Student: The target is a DUF4255 domain-containing protein from an Acidobacteriota bacterium, possibly just one domain of it: MQAAKDSFFRALQAHLASVNPARTITVDGVVRPAMLVVENEPYPPPKLFFNTFYIHWLGALAVRPFARTLAPRYEQTAQVEYFVQGSPSLQKPFADRGRVTAQLDRELIEILFPGFTEKLDHSATPPQSLGSLLLWHWSPDLRTIADGGVLRRIATVNVSFYLEPIPN

The starting design is an 83-residue minibinder: LSKMRNLKRTLYDKETGIKITLDYFTTDEDFAEAERLVLKYFKAERKARRPDSTFEDAEKAMDAYDELNAFLMKLEEKEEAAQ

This is the structural model for those sequences.
Amino acid sequence: MQAAKDSFFRALQAHLASVNPARTITVDGVVRPAMLVVENEPYPPPKLFFNTFYIHWLGALAVRPFARTLAPRYEQTAQVEYFVQGSPSLQKPFADRGRVTAQLDRELIEILFPGFTEKLDHSATPPQSLGSLLLWHWSPDLRTIADGGVLRRIATVNVSFYLEPIPN
Amino acid sequence: LSKMRNLKRTLYDKETGIKITLDYFTTDEDFAEAERLVLKYFKAERKARRPDSTFEDAEKAMDAYDELNAFLMKLEEKEEAAQ
């Protein structure tokens, strides 16, 4: 289960690095693609990185009914989203952000498409098979929340995965 | 009416590592259909796991899983009703 979520993160991280290699953050002295995961912690995080994509896992893991001989299929919703800081000196604080949001929207769309290529554990050298199939379906809209001088843009993604067979 | 009997077969796909054991009290016709759906699922999974696979390939693998799953759940229901 955690391996499948890690694979979703690594797939999107690799997609971001391909789409825009310059979109990076520095975390604990390490430069990496500007992609972070939020799970089982307060959201939004107390330290917010702007112009950075977040994977925010929602709700409980759903288990579909399955026949006794098949590996179970699991589904969970993720929000893949970014934040842009408004200008507090403007009457409409987001009025001049169109170029920034257009670029981030393009990158978000390209990161999520194609949604089904990750079968490798990229944390391994060389990458290893995950032993599970990772699938996602993006509902093709972007939801916007503007609050407190921050613009939040959200893609809602249904992620499906089959767990690896449990060893004996 | 077709005669029900105990039928068992393990199907293994070397490329994906997927292993499915069919073990049902059912007819020869229904068991053959289960085998066909397993092989169809294996084929769809191989394609979906290729590095150059498309989003459509992923959807077809999920559809093949769902079709197989629905049929096997029907076999389980028929088996329970017969016993």

Where do they meet?

Tutor: Mainly along the target loop from R64 to R73. The binder's second strand makes backbone hydrogen bonds to it, while its second helix covers target F66, A67 and L70 and extends to the strand residues L135 and W136. All structures and outcomes here are computed predictions, and real binding may differ.

Student: How does T21S stack up against the starting design?

Tutor: Roughly level in predicted binding. Binder T21, in the second strand, makes a backbone hydrogen bond to target T69, which serine only grazes. That bond seems dispensable, but the mutation is not kept.

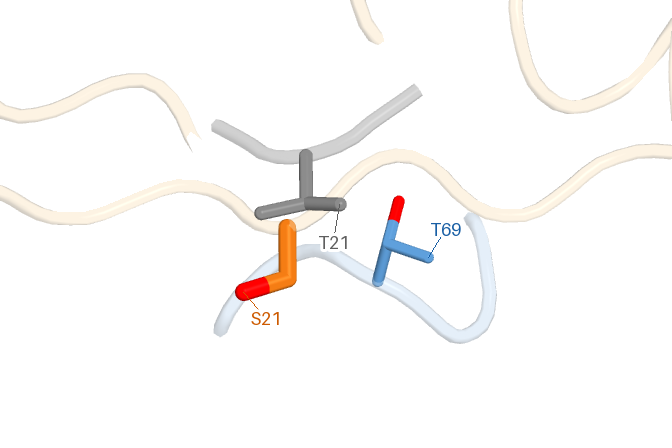
T21S beside target T69, with the old side chain gray, the new one orange and target residues blue. Here and below, any dashes link polar atoms that lie close in one sampled model; the text follows the consensus of the predictions, so the two can differ.

Student: Does A48M with L68W impair binding?

Tutor: Yes, predicted binding is severely impaired. Binder A48, in the first helix, has no stable contact, while L68, in the second, rests on target L70. The variant cannot be placed reliably, so contacts offer no explanation. Tryptophan may crowd the loop, but either mutation could be responsible.

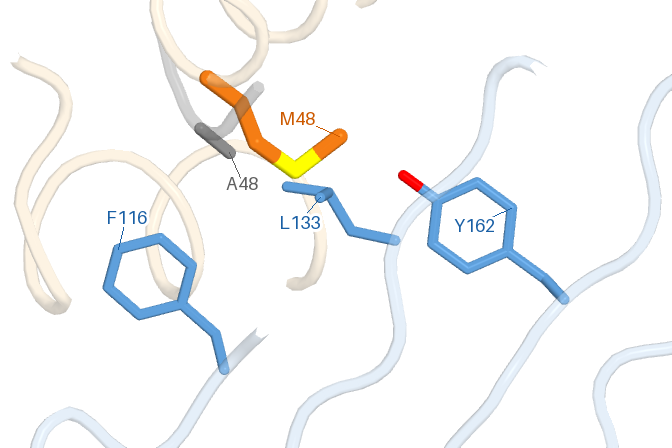
A48M with target F116, L133 and Y162.

Student: Does the binder bind better with A48D and M73V?

Tutor: No, it is predicted to bind about the same. D48 gains a salt bridge to target K119 and a hydrogen bond to the S132 backbone. On the second helix, the shorter V73 keeps target F66 and A67 but loses P65. Gains and losses may cancel.

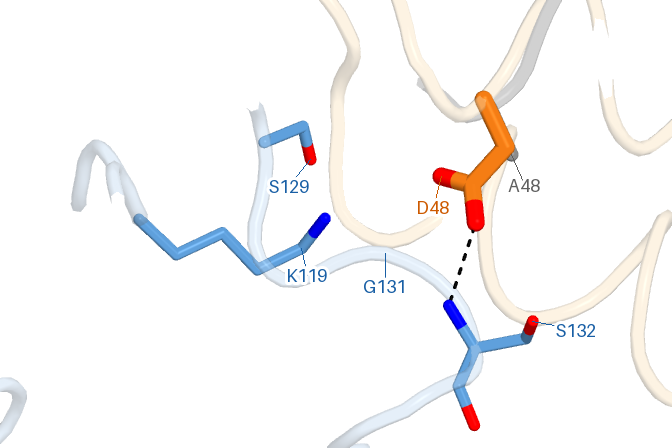
A48D with target K119, S129, G131 and S132, the old binder overlaid on the new pose.

Student: Is F55Y with E59W an improvement or a regression?

Tutor: Neither; it is modelled as on par. Both sit early in the second helix. Binder F55 touches target G115 and W136, whereas tyrosine touches P114, K119, L135 and W136 and bonds to the W136 backbone. Binder E59 has no steady partner, and tryptophan reaches target L135. The added contacts bring no evident benefit, so the start remains the working design.

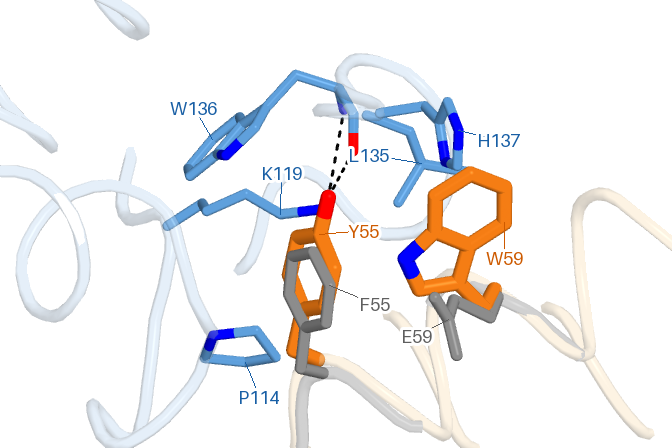
F55Y and E59W with target P114, K119, L135 and W136, the old binder overlaid on the new pose.

Student: How does Y65R with N69Q compare with the working design?

Tutor: Far ahead in predicted binding, and both second-helix mutations are carried forward. Arginine keeps tyrosine's contacts with target L70, Y162 and the A71 backbone, though not R73. Binder N69 bonds to the target backbone at P65 and A67; glutamine bonds at A67, L70 and A71, still lying against F66 and L70. Its extra methylene may position the amide better in the loop, though this pair cannot apportion credit.

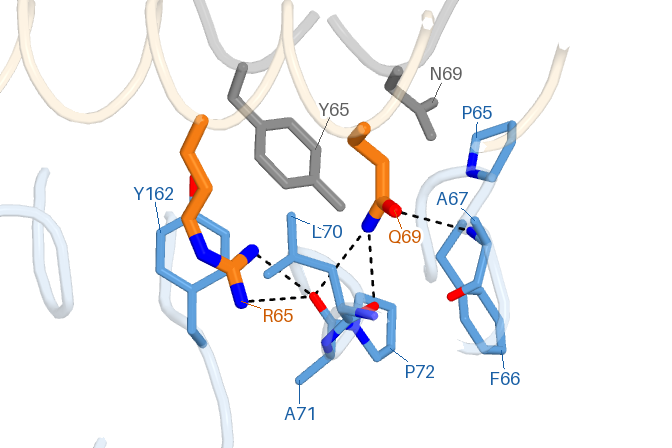
Y65R and N69Q with target P65, F66, A67, L70, A71 and Y162.

Student: Does M62F impair binding?

Tutor: No, it improves predicted binding and joins the working design. Binder M62, on the second helix, touches target R73 and L135. Phenylalanine keeps both and adds L133, S160 and Y162, suggesting that a broad, rigid ring fills this largely hydrophobic patch better. Binder D66 also regains a salt bridge to target R64.

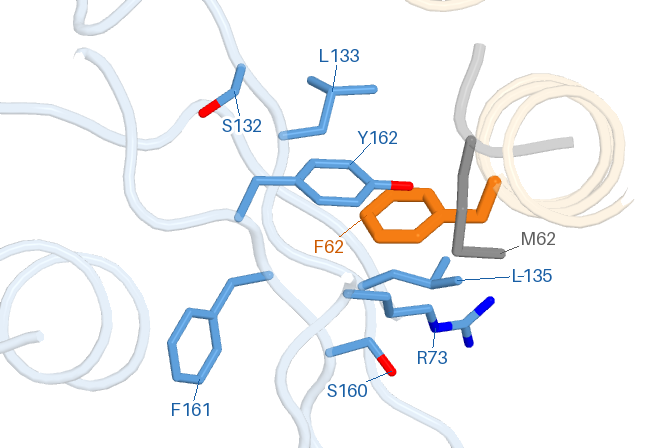
M62F with target R73, L133, L135, S160 and Y162.

Student: Is binding better with F62Q and R65F?

Tutor: No, it is expected to be far worse. Q62 hydrogen-bonds to target S132 and S160 and still touches L135, but gives up the ring's other packing. F65 stays against target L70 and Y162, yet cannot supply the A71 hydrogen bond or the E164 salt bridge that arginine now makes. Each position plausibly receives chemistry better suited to the other.

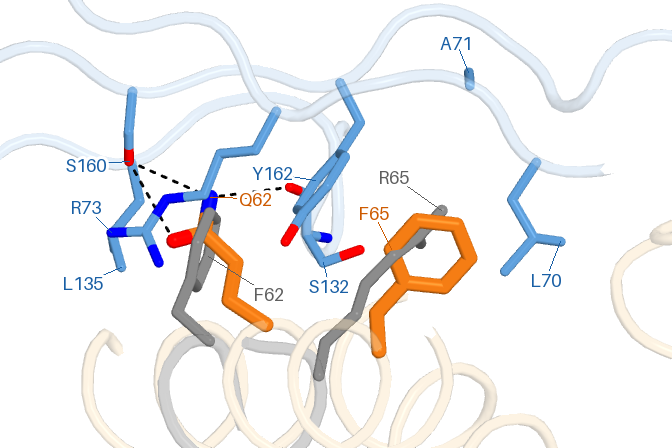
F62Q and R65F with target L70, A71, S132, L135, S160 and Y162.

Student: Is Q69N with E76S a step forward or back?

Tutor: A large step back in predicted binding. Asparagine returns to the target backbone at P65 and A67, losing the bonds at L70 and A71. Late in the second helix, E76 packs against target A67 and R68 and holds R68 by both backbone and charge; serine keeps only a hydrogen bond to R68. Both shorter side chains probably loosen the grip on the loop.

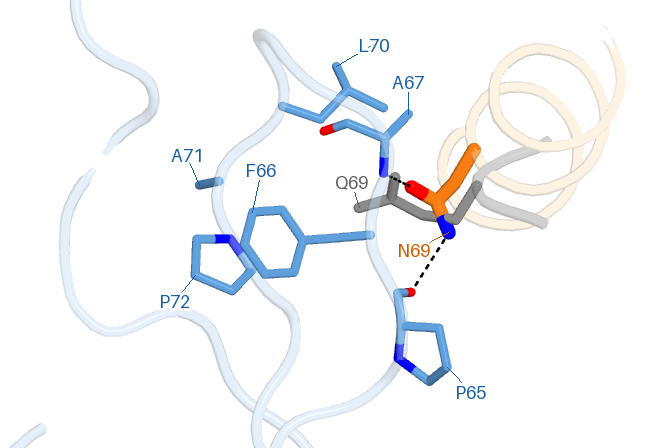
Q69N with target P65, F66, A67, L70 and A71.

Student: Where does R65M stand against the working design?

Tutor: Far behind it in the prediction. Methionine retains target Y162 but loses L70, the A71 backbone bond and the E164 salt bridge. This mutation comes alone, so it suggests that a long side chain is insufficient without arginine's charged, hydrogen-donating tip.

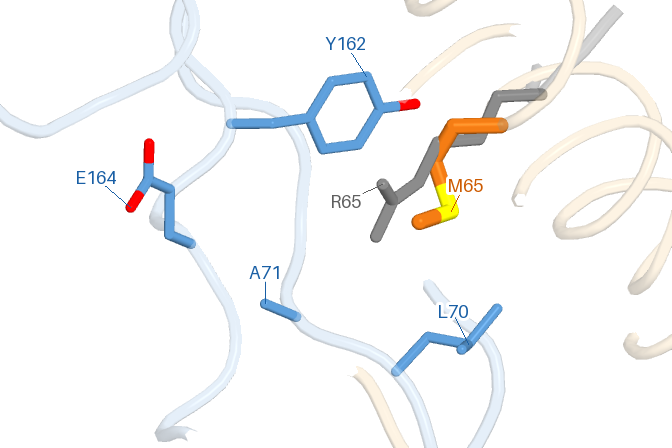
R65M with target L70, A71, Y162 and E164.

Student: Does I20R harm binding?

Tutor: Yes, modelled binding falls sharply. Binder I20, in the second strand, lies against target L70. Arginine keeps that contact and adds a salt bridge to target E164, so the contacts alone do not explain the drop. Perhaps a charge is costly beside that hydrophobic leucine.

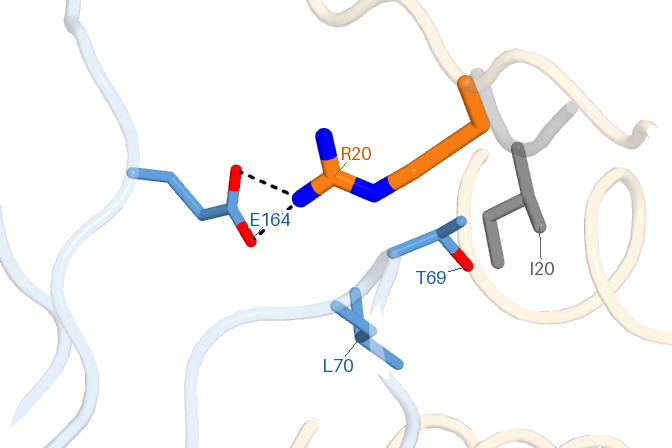
I20R with target T69, L70 and E164.

Student: Does the binder do better with R49Q and F55D?

Tutor: No, predicted binding is far worse. In the first helix, Q49 still touches target G131 but loses arginine's bond to its backbone. Binder F55 now covers target G115, F116, L135 and H137, whereas aspartate touches only G115. Stripping that hydrophobic cover is a likely cost, though R49Q may contribute.

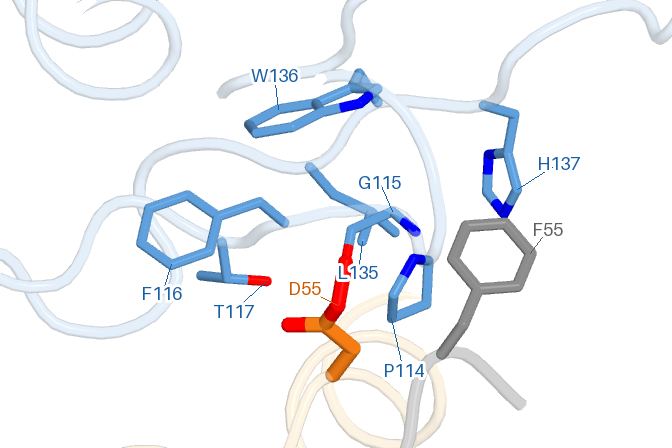
F55D with target G115, F116, L135 and H137.

Student: Is M73L with E79Y an improvement or a regression?

Tutor: A predicted regression. Leucine meets the same target residues as methionine: P65, F66 and A67. Near the binder's end, tyrosine forfeits E79's salt bridge to target R68 and finds no lasting partner, although binder E80 picks up that bridge. Either the lost charge or leucine's branched shape could matter.

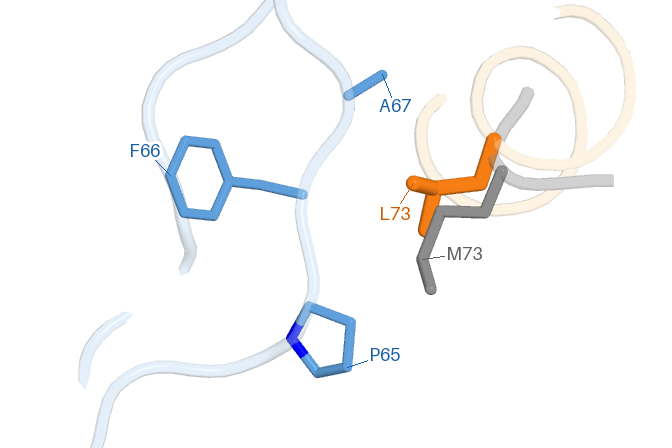
M73L with target P65, F66 and A67.

Student: How does L72K stack up?

Tutor: Far behind the working design in computed binding. Binder L72, on the second helix, lies against target T69 and L70. Lysine still touches L70 and hydrogen-bonds to T69, while binder Y24 loses its own bond to that threonine. The exchange probably fails to repay the cost of partly burying a charge.

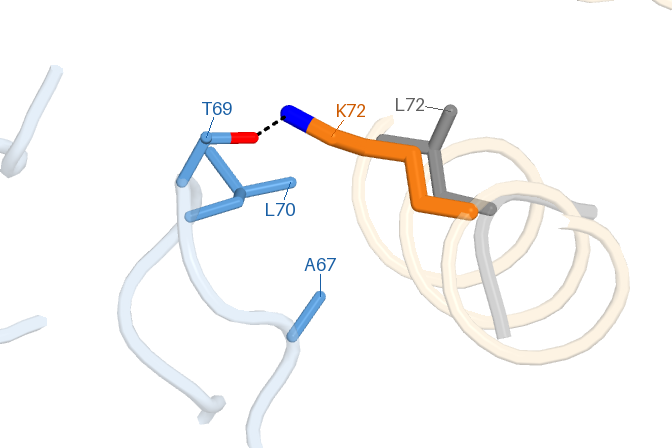
L72K with target A67, T69 and L70.

Student: Does F55M with E79W impair binding?

Tutor: Yes, heavily, according to the prediction. M55 keeps target G115 and H137 and adds P114, but loses F116 and L135. W79 drops the salt bridge to target R68 and gains nothing steady. Hydrophobicity alone may not replace the ring at binder position 55, but the two effects are not separated.

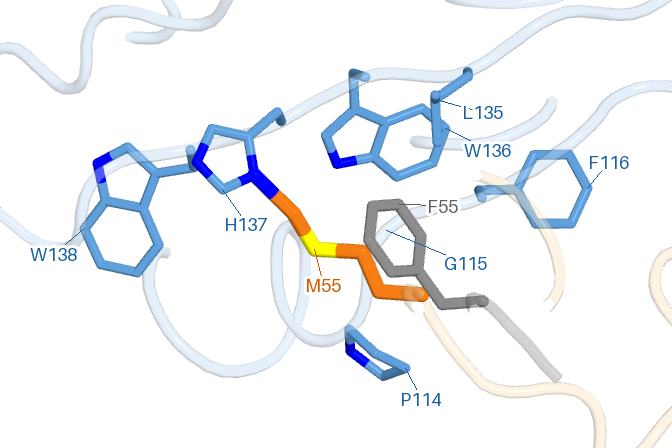
F55M with target P114, G115, F116, L135 and H137.

Student: Is binding better with F62V and Q69N?

Tutor: No, it is predicted to be worse. Valine touches target R73 and S132, leaving the ring's partners L133, L135, S160 and Y162. Asparagine again misses the target backbone at L70 and A71. Both side chains appear to lack reach.

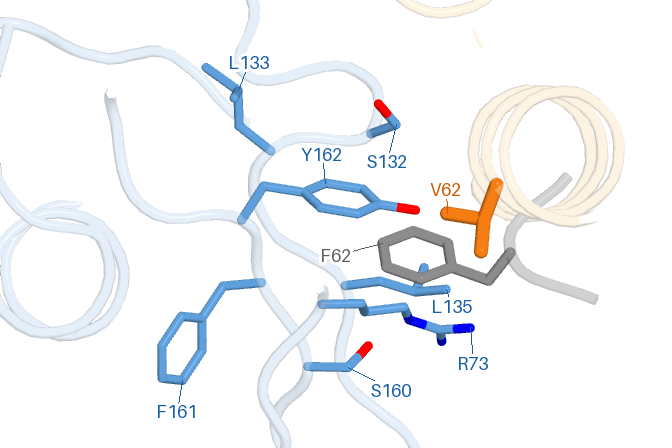
F62V with target R73, S132, L133, L135, S160 and Y162.

Student: Is K19Q with R65T a gain or a loss?

Tutor: A large loss in expected binding. Binder K19, in the second strand, has no stable contact, and glutamine merely brushes target P167 and N168. T65 keeps only target Y162, losing L70, A71 and E164. That echoes R65M, making R65T the likelier cause.

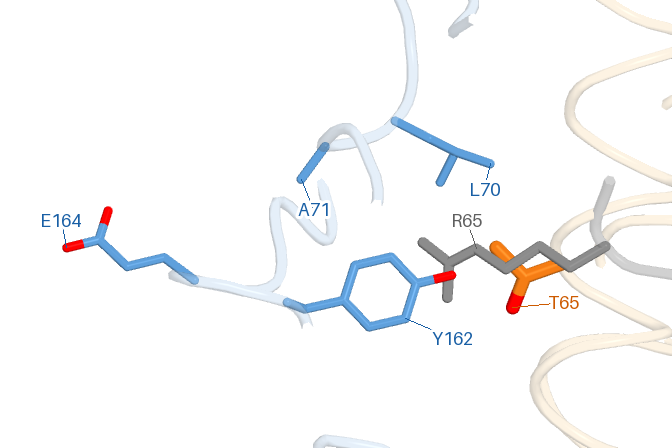
R65T with target L70, A71, Y162 and E164.

Student: How does A48I compare with the working design?

Tutor: Behind it in predicted binding. Alanine only skims target L133, while isoleucine packs against it. The added contact does not explain the decline; possibly a beta-branched side chain suits the binder's helix less well.

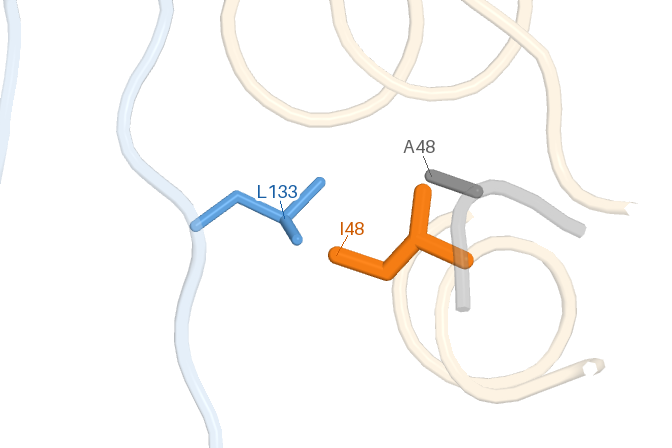
A48I beside target L133.

Student: Does D23Q with E45L impair binding?

Tutor: No, predicted binding improves, and both are kept. In the second strand, Q23 preserves aspartate's backbone bond to target R68. In the first helix, E45 has no steady partner, whereas leucine settles against target S132 and L133. Binder I18 also gains target G131 and S132, and binder Y24 packs against target T69. Wider nonpolar coverage is a plausible reason, but neither mutation is tested alone.

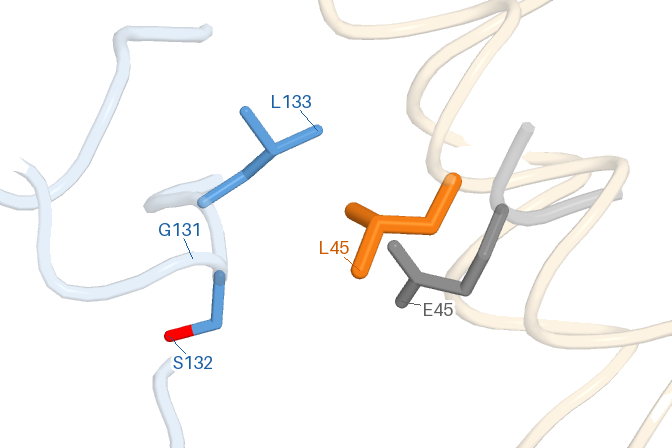
E45L with target G131, S132 and L133.

Student: Which design comes out best overall?

Tutor: The one carrying D23Q, E45L, M62F, Y65R and N69Q. It is predicted to bind far better than the start, with a confidently modelled interface. Its sequence is: LSKMRNLKRTLYDKETGIKITLQYFTTDEDFAEAERLVLKYFKALRKARRPDSTFEDAEKAFDARDELQAFLMKLEEKEEAAQ

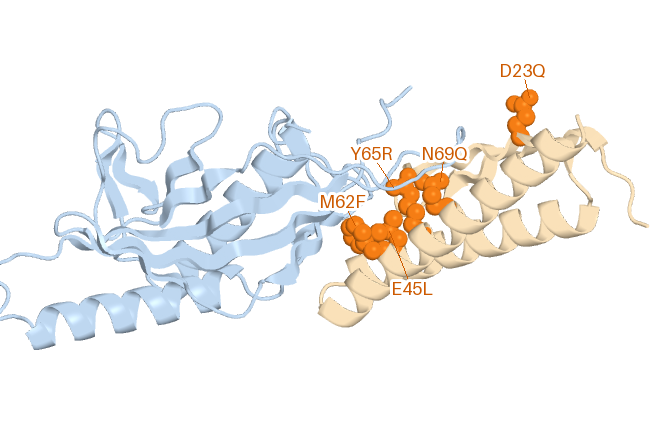
The final complex, with the target pale blue, the binder pale orange and side chains that differ from the start as orange spheres.

Student: What does this target want from a binder?

Tutor: The predictions favor long polar side chains that reach the target loop's backbone: arginine at binder position 65 for target A71, and glutamine at 69 for target A67, L70 and A71. Around target L70, they favor a nonpolar surround from binder I20, L68 and L72.

On the neighbouring surface, they favor aromatic rings: binder F62 against target L133, L135 and Y162, and probably F55 against target F116 and L135. Binder L45 may extend that cover. Acidic binder D66, E76 and E79 complement target R64, R73 and R68, though their individual worth is not isolated.

The predictions argue against positive charges at binder positions 20 and 72, replacing R65, and isoleucine at 48. Paired mutations also caution against shrinking 62, 69 or 76, losing the ring at 55, or enlarging 68. An extra contact is no guarantee of a gain: the side chain's size and polarity also need to suit its surroundings.